# Reshaping a minibinder for the sigma factor SigW

The target was SigW, an extracytoplasmic function (ECF) sigma factor that directs bacterial RNA polymerase to particular promoters.

Target sequence: MKNVEDYELIKQSISGDQYAFAQLLKRYKNLVYSVVLRMVNDVEQANDLAQEIFIKLYKNLDKYQPEYKFSTWLIRISTNHVIDYHRKRKQETVSIEEISYELTNDMTPEKQYVKKEEIKQLECAIKTLPDLYKIPIVLYHQQGLKYQEIADTIGEPLSKVKNRIFRGRKMIKENLEKGKGEGI

Starting minibinder, 65 residues: MSLVEKFLKEMGIGESEAGKKLAKFLKEKNGKLGMTDEEIIEYYKKNPEEFEEARLEVLIELINE

The two are predicted to dock like this:
């Protein structure tokens, strides 16, 4: 794999070099999928959203501002797209009839030797968080954004971001402790 | 900045407390196995599920602090 700096790929992509854009996508596709999959439980919806995000990236690449890291800018585009998706879903009153066929763990447990139960419990705890807390938790803990970067990304005051992360951590901890406390 | 830290930045992992702990975690876990930074990077590029598990293990540590 070639060691080309991001800004060189970005400049070439803006100039219309399709190979440069393909390399940029290859470098960042896992980031985009990671952000979307953590915020949307449905794999097919996550794939559709990721594809839409790549289209947005292609159309808006010339608006990238170098004072931001490209990854941070891409996380912002991805997160805002997911937030807009969730906003539209609430307005359309859709989700009730879809719930029963999410297949989050059909194939894995016993074929790969059991993964740590602790990690599976954590994955479930994060996925069950309300979006209000889930998004800041994912951005802070899994994408490593600083508080101010998250505030800029989701369009909320810094103090709300800190509070949501604090509360989200507490909710996760309580969920994990509930699993322990139910033992005799 | 180590090569593992540079790799994490390229993957979009920022420099928050959580991002820095992930870099430390990856180097310590895989350094005990004798892996160089280059080998660690190649391994996680090929094994994204294990990269995800490492992120979650770091989150467990942070929640318990």
């Amino acid at each position: 794999m070639k060691n080309v700096e991001d800004y060189e790929l970005i400049k070439q992509s803006i100039s219309g070099d399709q190979y440069a854009f393909a390399q940029l996508l290859k470098r960042y596709k896992n980031l985009v999928y990671s952000v979307v999959l953590r915020m949307v439980n449905d794999v097919e919806q996550a794939n559709d959203l990721a594809q839409e995000i790549f289209i947005k990236l292609y159309k808006n690449l010339d608006k990238y501002q170098p004072e931001y890291k490209f990854s941070t800018w891409l996380i912002r585009i991805s997160t805002n797209h997911v937030i807009d998706y969730h906003r539209k879903r609430k307005q359309e009153t859709v989700s009730i009839e879809e719930i029963s066929y999410e297949l989050t763990n059909d194939m894995t447990p016993e074929k790969q030797y059991v993964k740590k139960e602790e990690i599976k419990q954590l994955e479930c705890a994060i996925k069950t968080l309300p979006d209000l807390y889930k998004i800041p938790i994912v951005l802070y803990h899994q994408q490593g954004l600083k508080y101010q970067e998250i505030a800029d990304t989701i369009g909320e005051p810094l103090s709300k971001v800190k509070n949501r992360i604090f509360r989200g951590r507490k909710m996760i901890k309580e969920n994990l402790e509930k699993g322990k406390g139910e033992g005799i | 900045m180590s090569l593992v830290e540079k790799f994490l930045k390229e993957m979009g992992i920022g420099e928050s407390e959580a991002g820095k702990k992930l870099a430390k975690f990856l180097k310590e876990k895989n350094g005990k196995l004798g892996m160089t930074d280059e080998e660690i990077i190649e391994y996680y590029k090929k094994n994204p599920e294990e990269f995800e598990e490492a992120r979650l293990e770091v989150l467990i540590e942070l929640i318990n602090e």

The site lay mainly on helices and loops in the target's C-terminal half, a mix of hydrophobic, polar and charged side chains. All structures, and every verdict on whether a swap strengthened, weakened or preserved binding, came from computation rather than measurement. Each variant was made from and compared with the best design so far, called the parent.

## 1. Glu15 to Gln

The starting binder could not be placed reliably on SigW, so its loop residue Glu15 had no known partners. Swapping it for Gln was computed to be unfavorable. The variant's placement was also uncertain, leaving no contacts to explain the result.

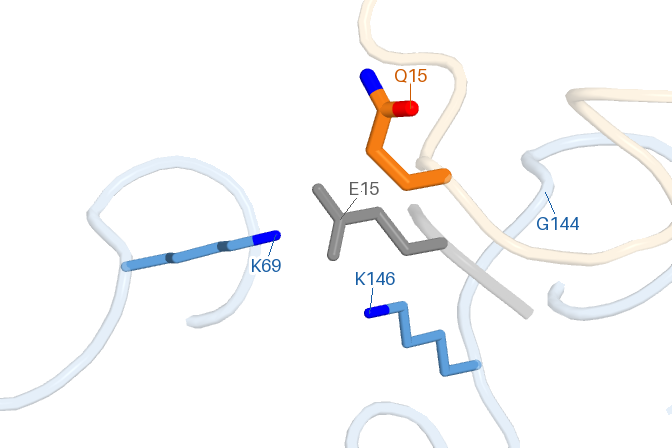
Glu15 (gray) to Gln (orange), with target Lys69, Gly144 and Lys146 (blue). In every panel, a dashed line is a polar contact in that particular model; the text follows the consensus of the predictions, so the two can differ.

## 2. Glu49 to Tyr

Glu49, in the binder's fourth helix, likewise had no assignable contacts. Tyr here was predicted to be neutral and was not kept. No dependable binding arrangement emerged.

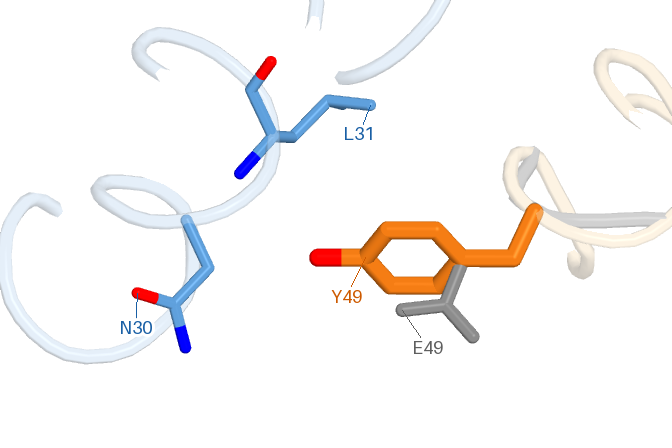
Glu49 to Tyr with target Asn30 and Leu31, the parent overlaid on the variant's pose.

## 3. Gly14 to Phe

This swap put an aromatic ring on Gly14, a binder loop residue with no established partners. The calculation showed no preference, and the parent stayed. Phe14 found no consistent contact with SigW.

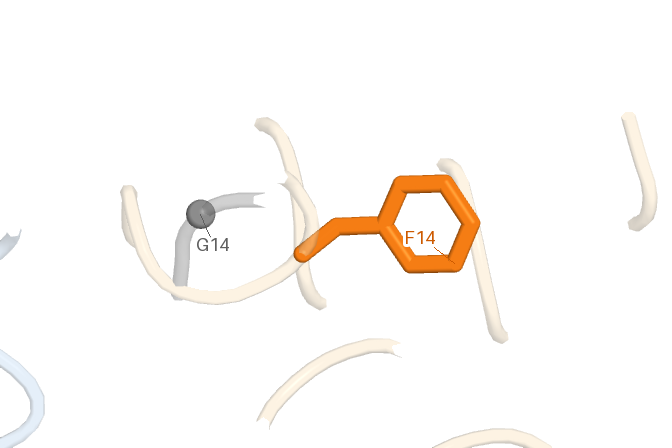
Gly14 to Phe, the parent overlaid on the variant's pose, with no target residue near enough to draw.

## 4. Leu59 to Gly

Binder Leu59, in helix 4, had no defined contacts when it was replaced by Gly. The calculation disfavored the swap. The complex remained uncertain, but glycine removes hydrophobic surface and tends to destabilize helices, and either effect could have mattered.

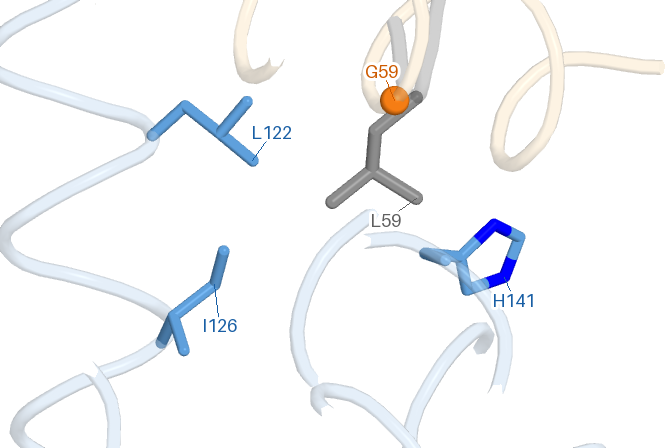
Leu59 to Gly with target Leu122, Ile126 and His141.

## 5. Met11 to Gln

In the binder's first helix, Met11, whose partners were unknown, became the more polar Gln. This was predicted to be beneficial, and the variant became the parent. The binder now had a defined placement, although Gln11 only grazed target Lys69, a contact too slight to explain the gain.

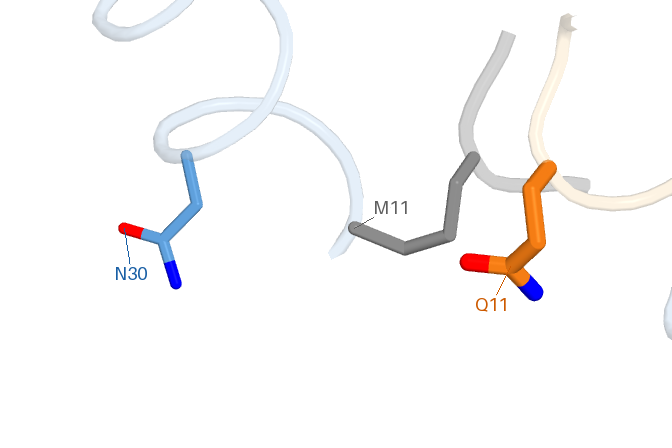
Met11 to Gln with target Asn30.

## 6. Glu15 to Gln in the new parent

Binder Glu15 now brushed target Gly144 and Lys146. Changing it to Gln was again computed to be unfavorable. The binder lost its reliable placement, suggesting that a negative charge near target Lys146 was useful even without close contact.

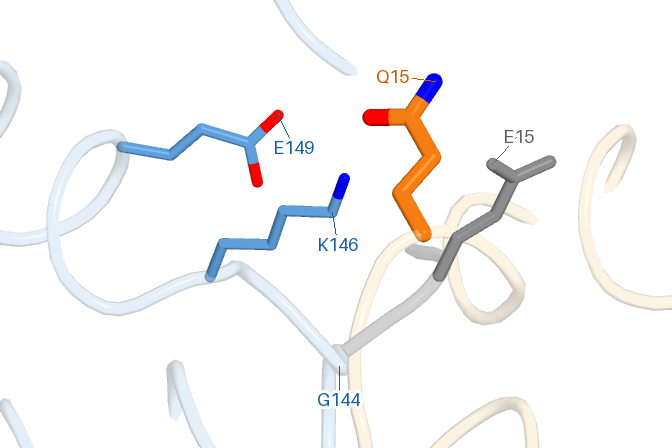
Glu15 to Gln, overlaid on the parent's pose, with target Gly144, Lys146 and Glu149.

## 7. Glu57 to Gln

Glu57, on binder helix 4, formed a salt bridge with target Lys116. Its swap to Gln was predicted to be neutral and was not carried forward. Binder Gln57 and Glu53 both settled against target Ile119, while binder Ser16 left target Tyr140. The new packing may have offset the lost interactions.

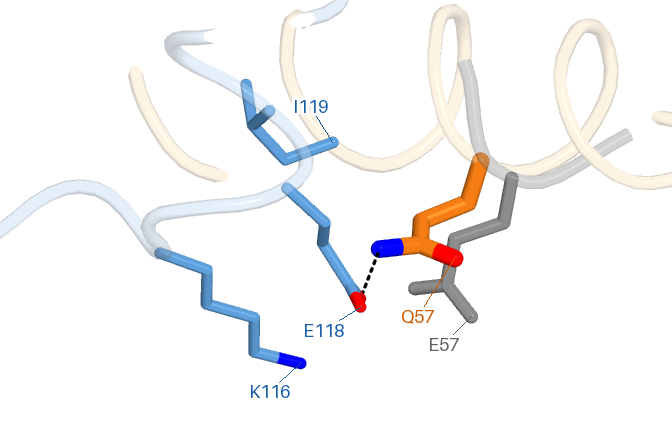
Glu57 to Gln with target Lys116, Glu118 and Ile119.

## 8. Glu17 to Trp

Glu17, in binder helix 2, made only glancing contact with target Tyr140. With Trp in its place, the modelled interface deteriorated. No trustworthy arrangement remained; the added bulk or the lost charge may have been responsible.

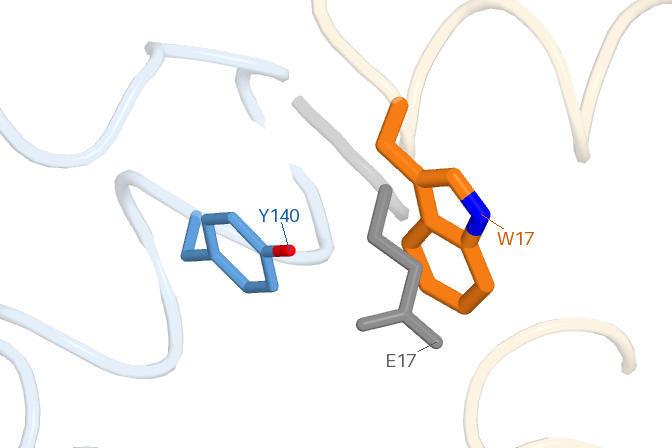
Glu17 to Trp with target Tyr140.

## 9. Ile63 to Tyr

Near the end of binder helix 4, Ile63 rested against target Arg169 and Lys173. Tyr was predicted to be deleterious. The binder's position became uncertain, perhaps because a long, polar-tipped ring fitted the hydrocarbon stems of those side chains less well than compact Ile.

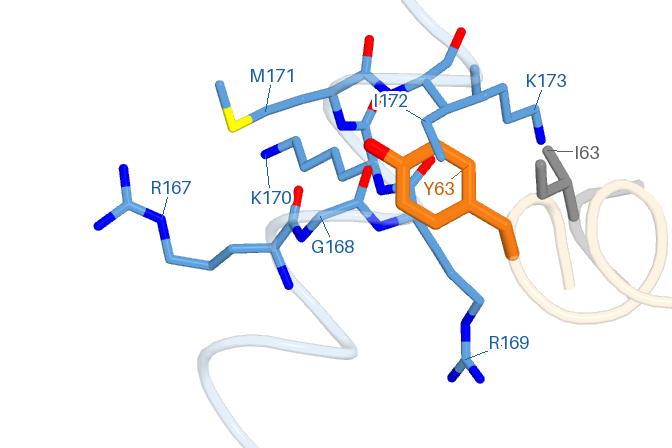
Ile63 to Tyr, overlaid on the parent's pose, with target Arg167 through Lys173.

## 10. Glu53 to Asp and Leu59 to Ile

On binder helix 4, Glu53 skimmed target Lys115 and Ile119, while Leu59 lay against target Leu122 and His141. Together, the swaps were computed to be strongly unfavorable. The binder could no longer be placed with confidence. Asp and beta-branched Ile both suit helices less well than the residues they replaced, and Ile may also have packed poorly, but neither swap was tested alone.

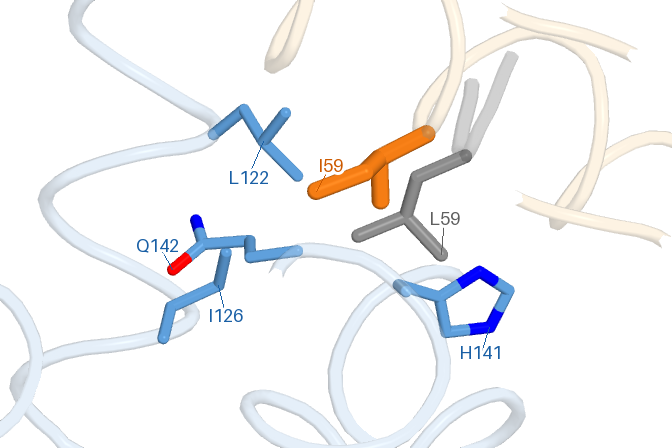
Leu59 to Ile with target Leu122, Ile126, His141 and Gln142.

## 11. Leu56 to Asp

Leu56, on binder helix 4, nestled among target Ile119, Leu122, Glu123 and Gln142. Asp was disfavored by the calculation. No reliable complex resulted, probably because a short carboxylate could not cover the hydrophobic patch and would repel target Glu123.

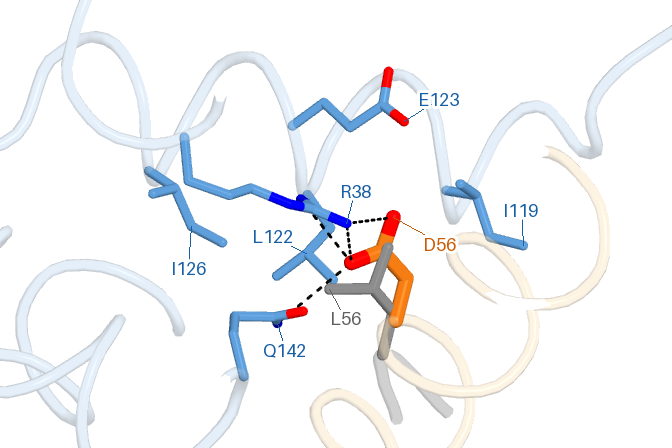
Leu56 to Asp with target Arg38, Ile119, Leu122, Glu123, Ile126 and Gln142.

## 12. Gly14 to Met

In the binder's loop, Gly14 made a backbone-to-backbone hydrogen bond with target Gln143. With Met there, the modelled interface improved, giving a new parent.

Met14 lay against target Tyr140, taking over from binder Ser16. Binder Gly12 gained a backbone hydrogen bond with target Lys146, and the backbone of binder Glu15 bonded to Tyr140. On helix 4, Leu62 left target His141, and one like-charge pairing (binder Arg55, target Arg38) gave way to another (binder Glu52, target Glu123). Flexible Met may have helped seat the loop where rigid Phe had not, though Phe was tried in a different parent.

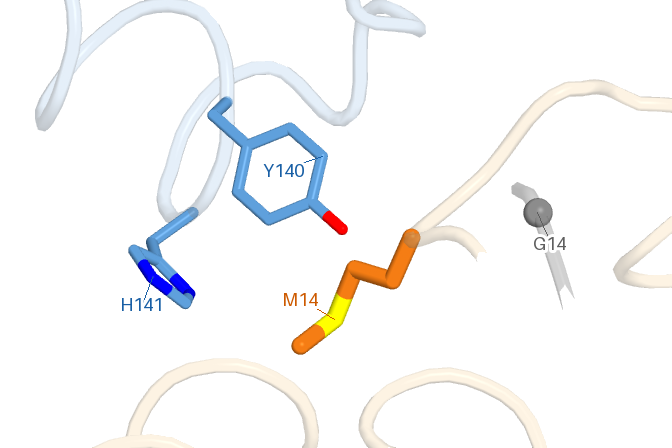
Gly14 to Met with target Tyr140 and His141, the parent overlaid on the variant's pose.

## 13. Ile13 to Gln and Leu59 to Phe

Binder loop residue Ile13 lightly touched target Gly144, and binder Leu59 contacted target Leu122, His141 and Arg169. The pair of swaps was predicted to be deleterious.

Gln13 pressed against Gly144, and Phe59 reached target Leu122, Ile126, Ile137, His141 and Ile172. Binder Glu15 gained a salt bridge with target Lys146, and binder Ser16 returned to target Tyr140, but the Met14 packing and both recently gained loop hydrogen bonds vanished. Those losses may have outweighed the gains, though neither swap can be singled out.

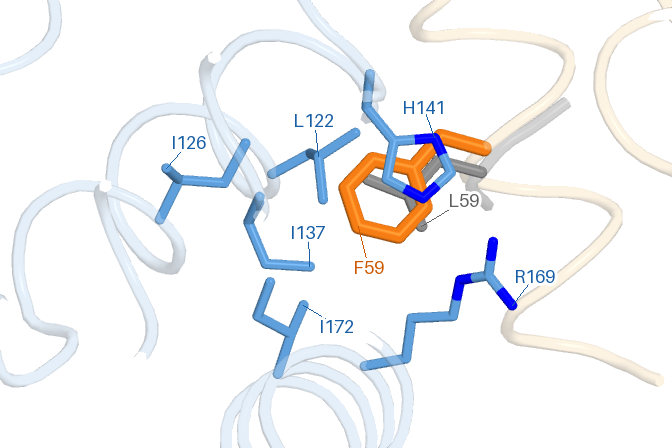
Leu59 to Phe with target Leu122, Ile126, Ile137, His141, Arg169 and Ile172.

## 14. Ser16 to Gly and Glu49 to Lys

Neither Ser16 in the binder's loop nor Glu49 in helix 4 had a persistent target partner. The combination was favored by the calculation, and both swaps were carried forward. The new residues made no steady contacts either, so the cause was unclear. Loop flexibility or a less negative overall charge might have contributed.

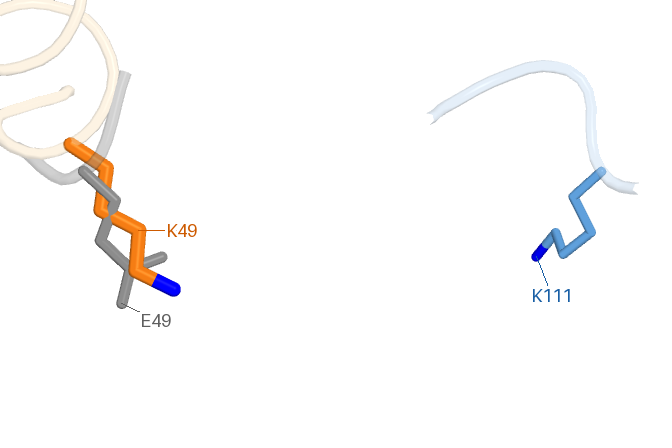
Glu49 to Lys with target Lys111.

## 15. Ala18 to Asn

Ala18, in binder helix 2, scarcely reached target Tyr140. The swap to Asn was computed to be favorable and was kept. Asn18 hydrogen-bonded to Tyr140, while the bond from the backbone of binder Glu15 was lost. The longer, polar side chain plausibly offered the tyrosine a better-placed partner.

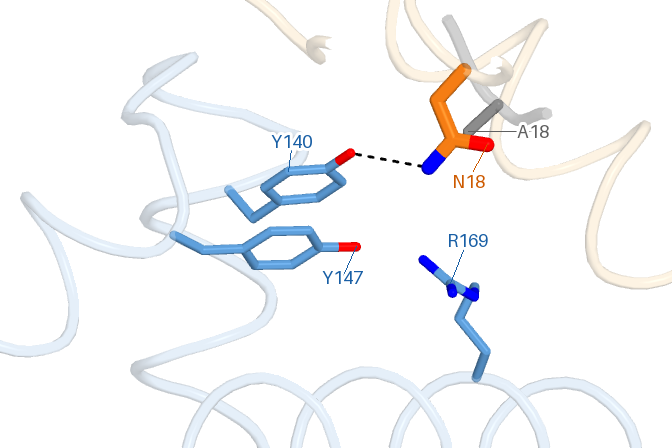
Ala18 to Asn with target Tyr140, Tyr147 and Arg169.

## 16. Asn64 to Met

Asn64, at the tip of binder helix 4, had no lasting target contact. Met there was predicted to be strongly deleterious. The binder adopted a different pose, with Met64 against target Ile126, Val138, His141 and Gln142 and its backbone hydrogen-bonded to Gln142. The extra hydrophobic group may have encouraged a competing, poorer arrangement.

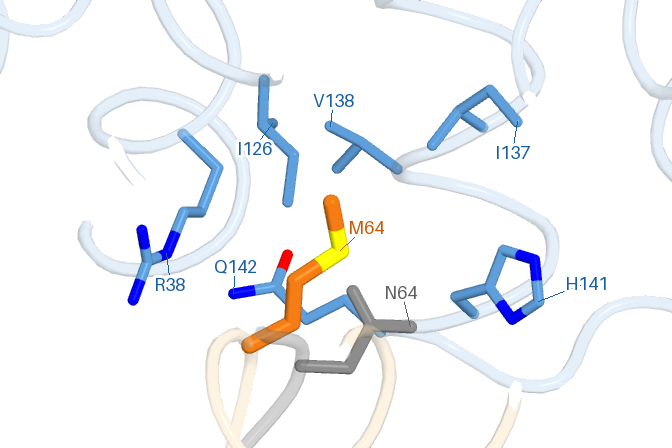
Asn64 to Met with target Ile126, Val138, His141 and Gln142 among those drawn, the parent overlaid on the variant's pose.

## The resulting design and what SigW favors

Variant 15 was the best overall and was computed to be far more favorable than the start. It carried Met11 to Gln, Gly14 to Met, Ser16 to Gly, Ala18 to Asn and Glu49 to Lys.

Final sequence: MSLVEKFLKEQGIMEGENGKKLAKFLKEKNGKLGMTDEEIIEYYKKNPKEFEEARLEVLIELINE

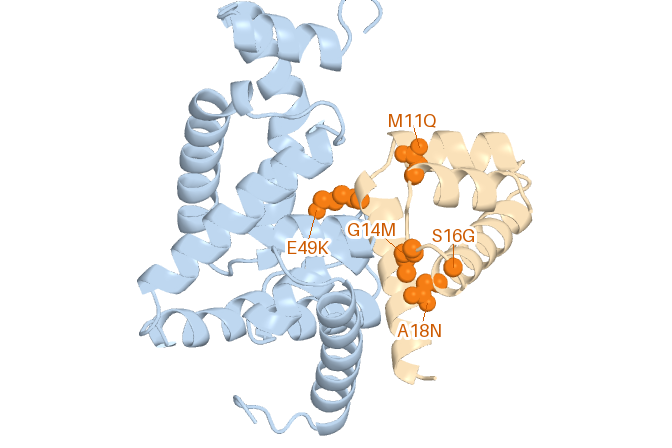
The final complex, with the target pale blue, the binder pale orange and side chains changed from the start as orange spheres.

The predictions favored an aliphatic face on binder helix 4. Leu56, Leu59 and Ile60 gathered around target Leu122, while Leu62 met target Arg169 and Ile63 met target Ile172 and Lys173. Charged binder residues bordered this face: Glu52 and Glu57 formed salt bridges with target Arg38 and Lys116, respectively, Glu53 hydrogen-bonded to target Tyr113, and Arg55 to the backbone of target His141 and Gln142. Position 57 also tolerated Gln.

Around target Tyr140, the calculation favored a flexible hydrophobic side chain at binder position 14 and a small amide at 18. It also preferred Gln11, and Gly16 together with Lys49, for reasons the contacts did not reveal; Lys49 even ended up near the like-charged target Arg38.

The predictions argued against neutralizing binder Glu15, placing bulky aromatics at 17 or 63, Asp at 56, Gly at 59 or Met at 64. Every variant that replaced Leu59 was disfavored, although the Ile and Phe versions each carried a second swap.